# Mutating a minibinder against Devosia toxin CcdB

The target was toxin CcdB from Devosia.

Target sequence: MARYDVRSSADGYLYVEVQADILDQLNTRVVIPLMSLDVAPVPAGRLNPIIRVADVPLSLVTQYLAAVRASTLGPVVGSVAHEQDRISLALDMLLKGY

Starting binder sequence: NSPEDRKKAQRLLNRLRRLIKNDKGLSKKEKEALRGLVKNMEIAFKKGDKANLRMYAKVFIRYAAEKGSDTVPAFREIAEEVVRLAQ

Predicted starting complex, target first:
Amino acid sequence: MARYDVRSSADGYLYVEVQADILDQLNTRVVIPLMSLDVAPVPAGRLNPIIRVADVPLSLVTQYLAAVRASTLGPVVGSVAHEQDRISLALDMLLKGY
Amino acid sequence: NSPEDRKKAQRLLNRLRRLIKNDKGLSKKEKEALRGLVKNMEIAFKKGDKANLRMYAKVFIRYAAEKGSDTVPAFREIAEEVVRLAQ
Repeated sequence: MARYDVRSSADGYLYVEVQADILDQLNTRVVIPLMSLDVAPVPAGRLNPIIRVADVPLSLVTQYLAAVRASTLGPVVGSVAHEQDRISLALDMLLKGY
Repeated sequence: NSPEDRKKAQRLLNRLRRLIKNDKGLSKKEKEALRGLVKNMEIAFKKGDKANLRMYAKVFIRYAAEKGSDTVPAFREIAEEVVRLAQ
């Protein structure tokens, strides 16, 4: 389990893990859903970057950030580690407003 | 989507699961990823979530192709039919 892994989930959505790897001993994970552009909220600038998974564009819906039990996450279906700077800026916007 | 469409979609999704099981070009972890995406498609179909269903089908097909699956043409045909049944 690694930060920026894209996981499937039993609830039927894809999630990006955004929790630091040093915290892998916890039984919870902090995740952000990735959603189709057709059903995602209207993207709000740096808050909602468009992230590609297997070359498919998805909205990172940062304001839906949630903690889930690690046991509810499904298989890794990709990684978005190469987008870490954009994801960090989205988290900053959510949490700091800058 | 009619009761007949839901039954047909379930049969197609189960066919995807069998093809994943029998694929010779994918690792065990890659097969697990594809099975997870089939479950995402199944849930999206049952919820009537057409946009996410189409997205999961695209991710499924492209993932299999990127990882060197032997079965991509069959995967594409079946996944696209599931999407069509939801329209």

All structures and outcomes below were computed with a structural model, so they are plausible predictions that no experiment has verified.

## N52F

With N52F in the binder's third helix, computed binding went down sharply. The asparagine had only grazed target residues Y13, S36 and V39, and with phenylalanine the design could not be placed reliably on the target. Such light contacts did little to explain so large a loss, and the starting design remained the parent sequence.

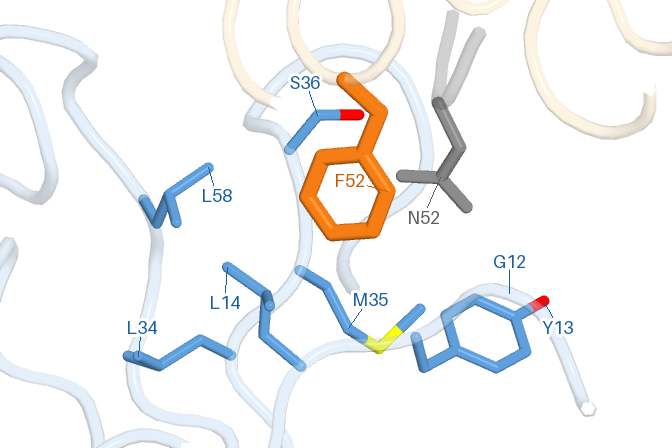
Binder mutation N52F near target Y13, M35 and S36, with the old side chain in gray, the new one in orange and target residues in blue. In every panel, a dashed line is a polar contact in that particular model; some don't hold up in repeat predictions, and the text doesn't count them.

## V59F

V59F, also in helix 3, was expected to hurt binding badly. The valine had rested against target V56, whereas the mutant had no dependable binding mode. Phenylalanine preserves the hydrophobic character but is much larger, so the ring may have been too bulky to let the helix sit close.

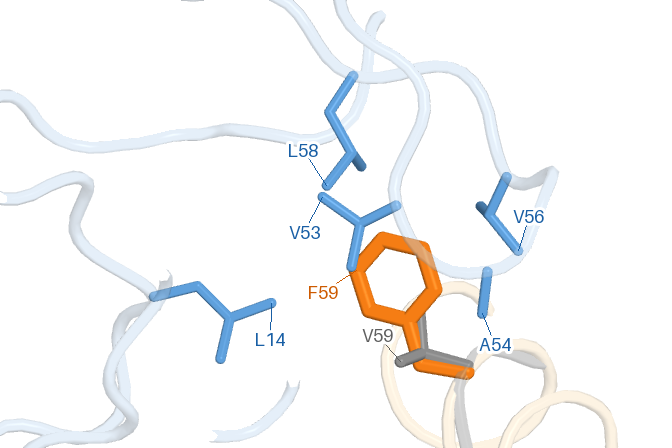
V59F laid onto the earlier design's pose, with target L14, V53, V56 and L58.

## R62P

The R62P design was expected to be a much weaker binder. R62 had packed against target A54 and formed a salt bridge with target D55, and without it the model settled on no clear complex. Proline removes the positive charge and also disrupts helical hydrogen bonding, so either the lost ion pair or a distorted helix 3 could have been responsible.

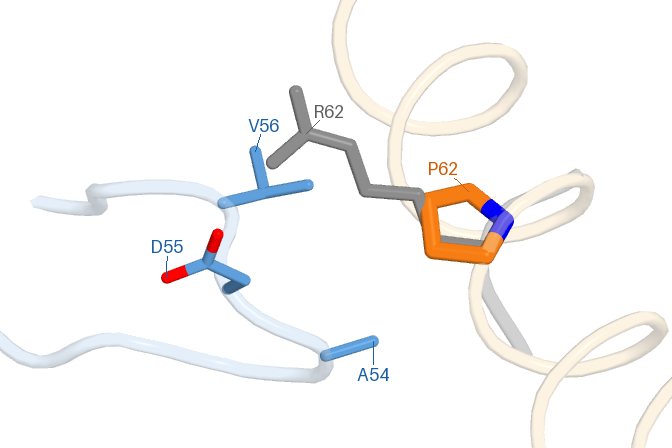
R62P overlaid on the earlier design's pose, beside target A54, D55 and V56.

## K39P

Computed binding fell with K39P in helix 2. The lysine had made no consistent contact with the target, yet the proline design's placement was uncertain. The likely cause was damage to the helix itself, which carried the binder's contact residues L37, N40 and I43.

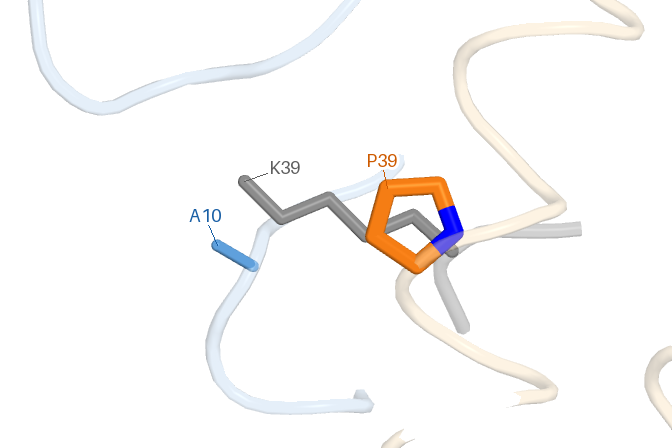
The K39P site on the binder, shown with target A10.

## L37F

L37F was expected to hurt considerably. From helix 2, the leucine had made a hydrophobic contact with target V77, and the phenylalanine version yielded no convincing arrangement of the two proteins. A wide, rigid ring probably fitted this spot less well than a branched aliphatic chain.

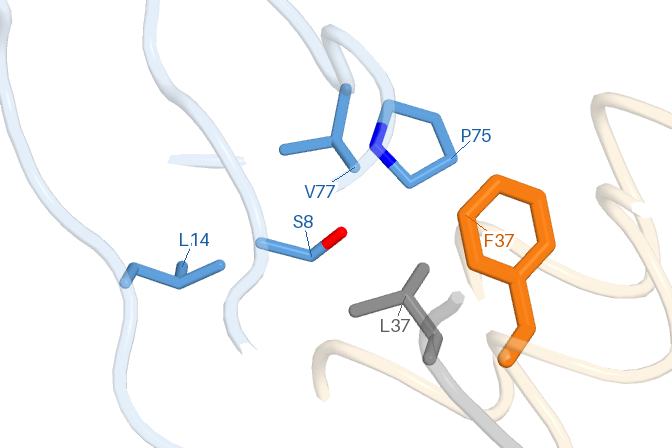
L37F among target S8, L14, P75 and V77.

## K47Y

Swapping in tyrosine with K47Y gave a design expected to be a weaker binder. The helix 2 lysine had donated a hydrogen bond to the backbone of target D11, while the mutant's position on the target was poorly defined. Lysine's flexible reach and positive charge plausibly suited this acidic loop better than a stiff, neutral ring. Like all the mutations so far, this one was discarded.

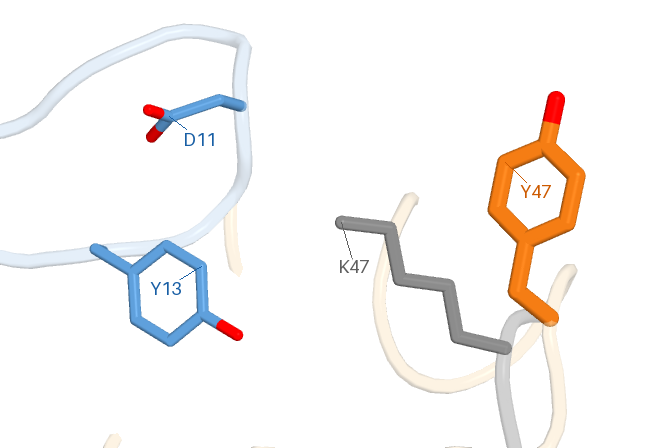
K47Y next to target D11 and Y13.

## E66Q

E66Q in helix 3 sent computed binding up by a large margin. Glutamate had simply packed against target A54. Glutamine kept that contact and added a hydrogen bond to the A54 backbone, and binder K58 began to pack against target V56.

The two side chains are nearly the same size, but an amide can donate a hydrogen bond to a backbone carbonyl, which a charged carboxylate cannot. Removing a negative charge near target D55 may have helped too. This design became the parent sequence.

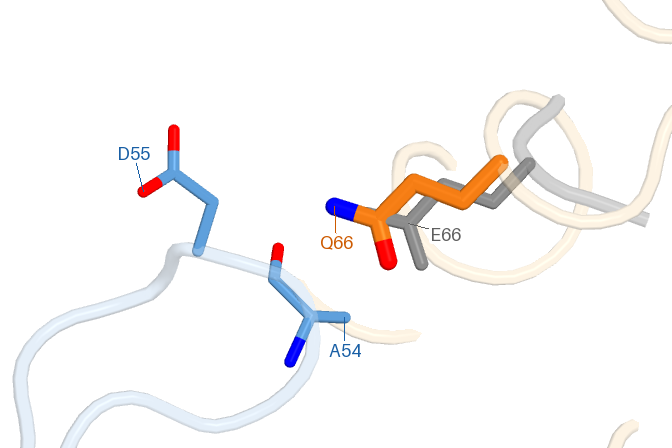
E66Q beside target A54 and D55.

## A33L

The A33L design was expected to bind far more weakly than the new parent sequence. The helix 2 alanine had lain against target V77, and leucine left the complex without a trustworthy pose. A methyl group may have been about all that fitted where the two surfaces met.

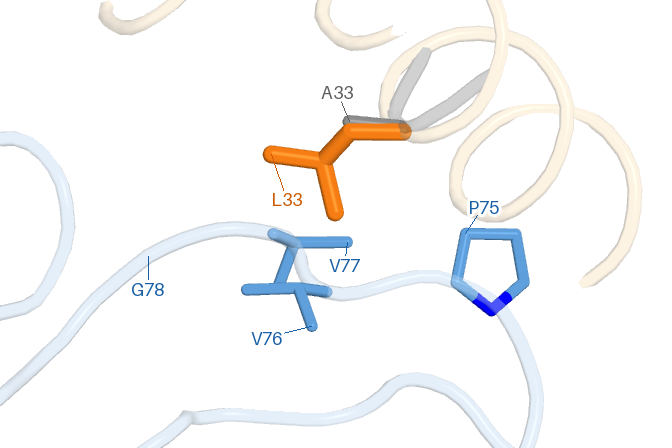
A33L superimposed on the earlier design's pose, with target P75, V76, V77 and G78.

## A51G

A51G was expected to help. The helix 3 alanine had only brushed target S36, D38 and V39, but glycine formed a hydrogen bond to S36 through its own backbone. Binder N52 also gained a hydrogen bond to the backbone of target S36, and binder M55 picked up a contact with target M35.

Glycine usually costs some helix stability, but here losing the methyl seemed to let the helix approach the target's loop more closely. G51 joined Q66 in the parent sequence.

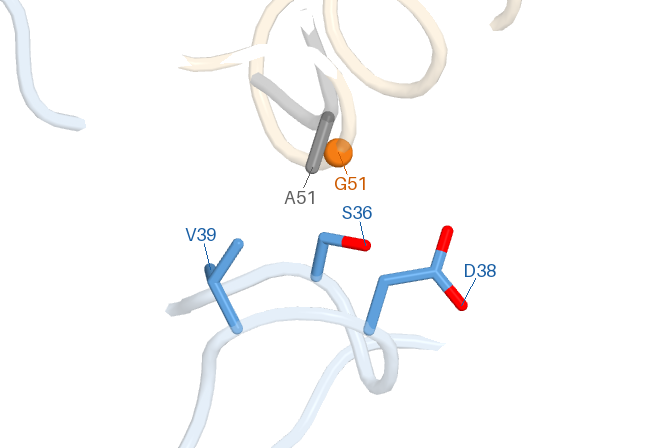
A51G facing target S36, D38 and V39.

## V59I

Computed binding dropped steeply with V59I. Isoleucine retained the valine's contact with target V56 and reached target V53 as well. Elsewhere, binder Y56 gained packing against target G12, while binder M55 lost its contact with target M35.

The extra contacts evidently did not mean a better fit. Since both isoleucine and phenylalanine fared badly here, the space probably suited nothing much larger than valine.

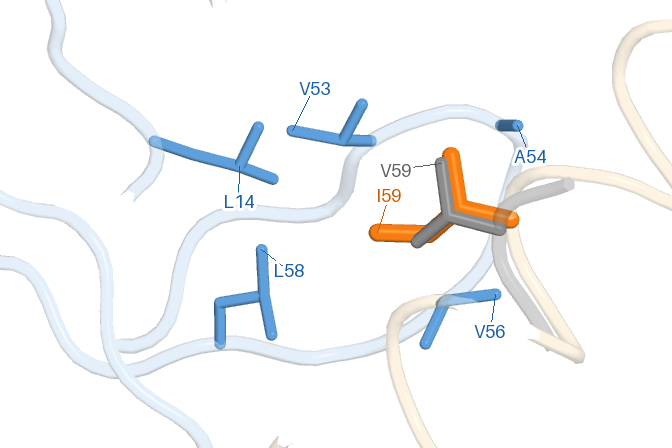
V59I surrounded by target L14, V53, V56 and L58.

## Y63K

Y63K in helix 3 was expected to make a much weaker binder. The tyrosine had packed against target V77, whereas lysine hydrogen-bonded to the V77 backbone and leaned on target A54. Binder Y56 gained a contact with target G12, but binder M55 and Q66 lost their packing against target M35 and A54, respectively.

A new hydrogen bond apparently could not replace a broad ring covering a hydrophobic side chain. The lysine may also have competed with Q66 for space at A54.

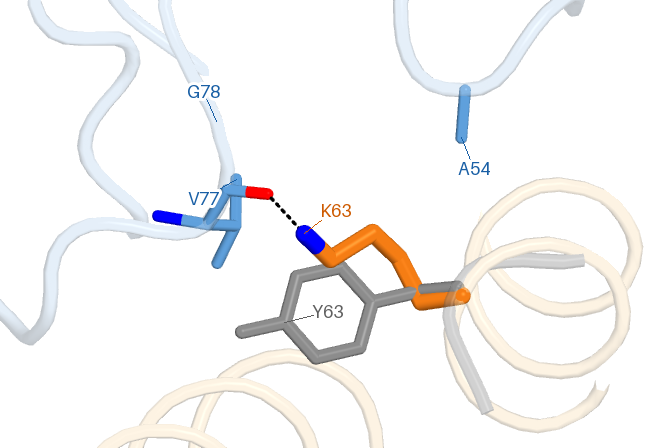
Y63K with target A54, V77 and G78.

## K58E

Reversing a charge in helix 3 with K58E raised computed binding. Both lysine and glutamate packed against target V56, presumably through the nonpolar part of the side chain, and the only new contact was between binder N52 and target V39.

These contacts did not clearly explain the gain. One possibility is that glutamate paired favorably with the binder's own R54 and R62, each a helical turn away. The mutation was carried forward alongside G51 and Q66.

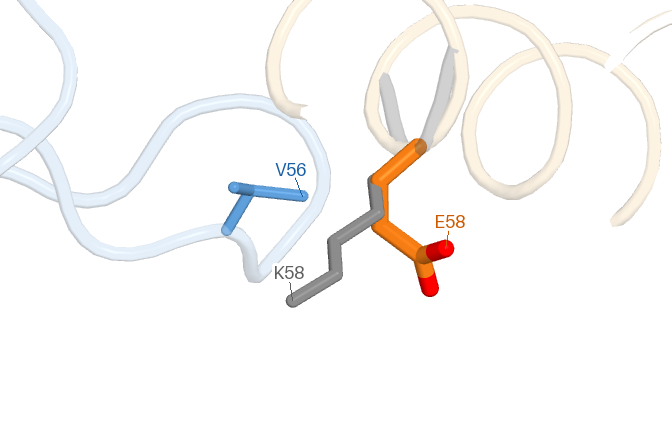
K58E against target V56.

## Q66R

Q66R was expected to hurt. Arginine still packed against target A54 but lacked the hydrogen bond that glutamine had made to its backbone. Arginine can donate hydrogen bonds too, so its length or geometry was the likelier problem. Of the three residues seen here, only glutamine made that bond, and it stayed in the parent sequence.

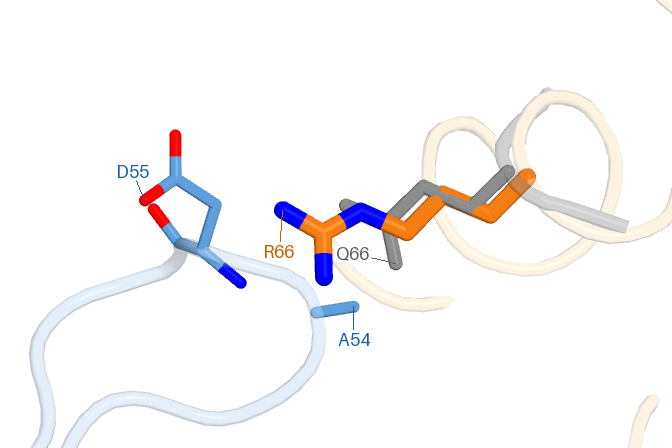
Q66R near target A54 and D55.

## N52F again

In the current parent sequence, N52F left computed binding essentially unchanged. By now the asparagine was hydrogen-bonded to the backbone of target S36 and packed against target V39. Phenylalanine gave up the hydrogen bond and packed against target Y13, M35 and V39. Binder N40 gained a hydrogen bond to the target's Y13 backbone, but binder G51 lost its bond to target S36, and binder M55 and Y56 stopped packing against target L14.

The gains and losses seemed to cancel, and N52 was retained. The same mutation had been very damaging in the starting design, so its predicted effect depended on the surrounding sequence.

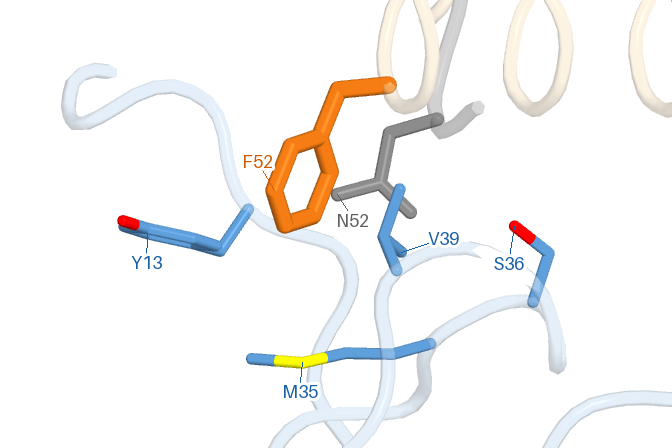
N52F amid target Y13, M35, S36 and V39.

## Y56A

Trimming a helix 3 side chain with Y56A lowered computed binding. The tyrosine had packed against target L14 and hydrogen-bonded to the backbone of target G12, while alanine made no lasting contact.

The neighbors rearranged. Binder N40 bonded to the target's Y13 backbone, and binder N52 left target S36 and V39 to bond to the G12 backbone and pack against Y13. Binder G51 also lost its bond to target S36. This reshuffling apparently failed to make up for the missing tyrosine.

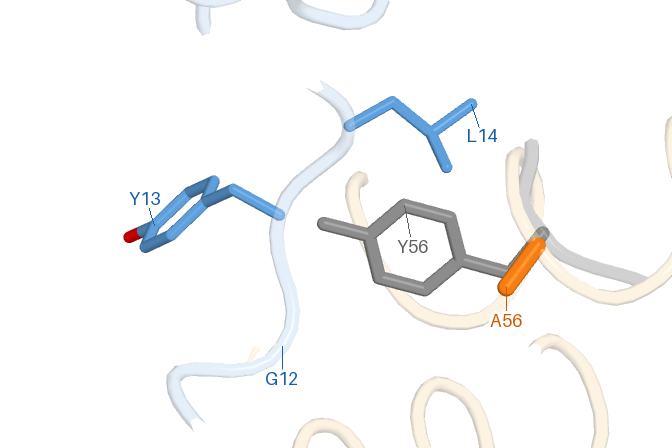
Y56A opposite target G12, Y13 and L14.

## I43R

With I43R in helix 2, the design was expected to be a far weaker binder. Isoleucine had packed against target G12. Arginine kept that contact, added packing against target D11 and hydrogen-bonded to the backbone of target A10.

The contacts alone did not account for the drop. No salt bridge formed with D11, so the arginine may have paid to partly bury its charge where a compact hydrophobic group had been sufficient.

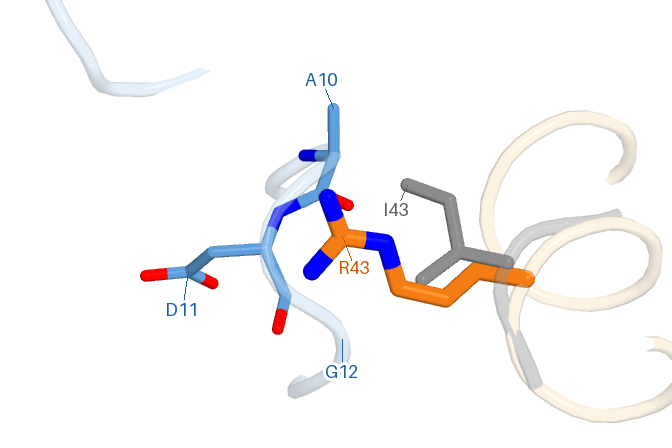
I43R at the target loop around A10, D11 and G12.

## N40V

N40V in helix 2 was expected to help binding. Asparagine had packed against target G12, and valine touched both G12 and S8. Binder L37 now reached target L14, and binder I43 extended its packing to target A10 and D11. In exchange, binder G51 lost its hydrogen bond to target S36, and binder M55 lost contact with target L14 and M35.

Replacing a polar amide with a small hydrophobic group probably let helix 2 settle more snugly against the target's hairpin from S8 to L14. This design became the parent sequence.

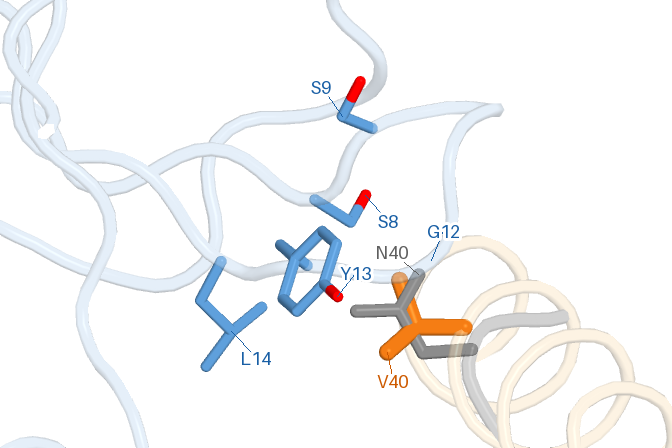
N40V alongside target S8, G12, Y13 and L14.

## Y56Q

Computed binding went down with Y56Q. In the V40 parent sequence, the tyrosine packed against target Y13 and L14 and hydrogen-bonded to the backbones of target L14 and L34. Glutamine managed only a hydrogen bond to the target's G12 backbone. Binder G51 regained its bond to target S36, but binder L37 and V59 lost contact with target L14, and binder N52 with target M35.

Together with Y56A, this suggested that the position benefited from a large ring and a polar tip in the same side chain. The tyrosine was kept.

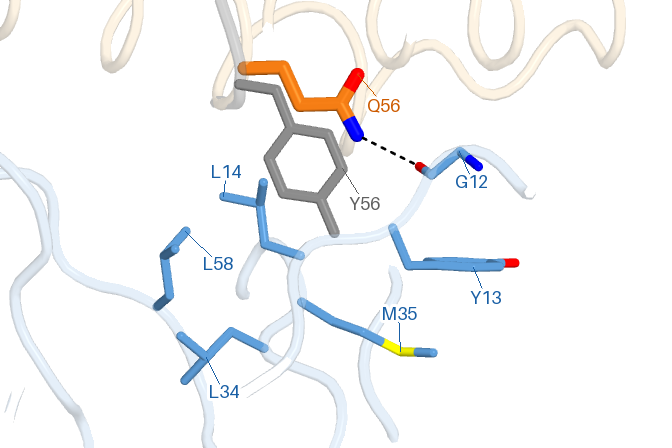
Y56Q with target G12, Y13, L14 and L34.

## The final design and what this target wants

The best design combined N40V, A51G, K58E and E66Q. It had a confidently modelled interface and was expected to be a much stronger binder than the starting design.

Final binder sequence: NSPEDRKKAQRLLNRLRRLIKNDKGLSKKEKEALRGLVKVMEIAFKKGDKGNLRMYAEVFIRYAAQKGSDTVPAFREIAEEVVRLAQ

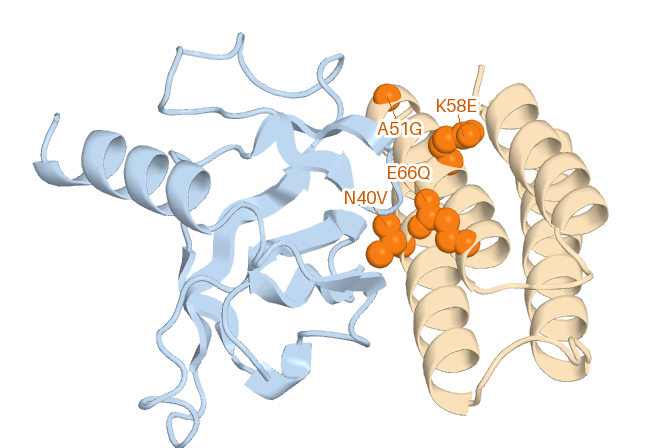
The final complex, with the target in pale blue, the binder in pale orange and the side chains that differ from the start as orange spheres.

The predictions favored closely fitted hydrophobic side chains over target L14, V56 and V77. On the binder, that meant a small A33, an aliphatic L37, a compact V59 and an aromatic Y63. The target's S8 to L14 hairpin was best served by nonpolar V40 and I43, with Y56 supplying both ring packing and backbone hydrogen bonds.

Around that core, the predictions favored polar groups able to reach the target's backbone, namely binder K47 at D11 and binder Q66 at A54. Binder R62 and R54 formed salt bridges with target D55 and D38, although neither bridge was tested in isolation. Glycine was preferred to alanine at binder position 51, even though its hydrogen bond did not persist in the final design. Glutamate was preferred to lysine at 58, and position 52 accepted either asparagine or phenylalanine in a later parent sequence.

The predictions argued against prolines within the binder's helices, extra bulk at 33, 37 or 59, a smaller residue at 56, tyrosine at 47, and a positive charge at 43, 63 or 66. Added contacts were a poor guide on their own, since V59I and I43R both touched more of the target and were expected to bind much more weakly.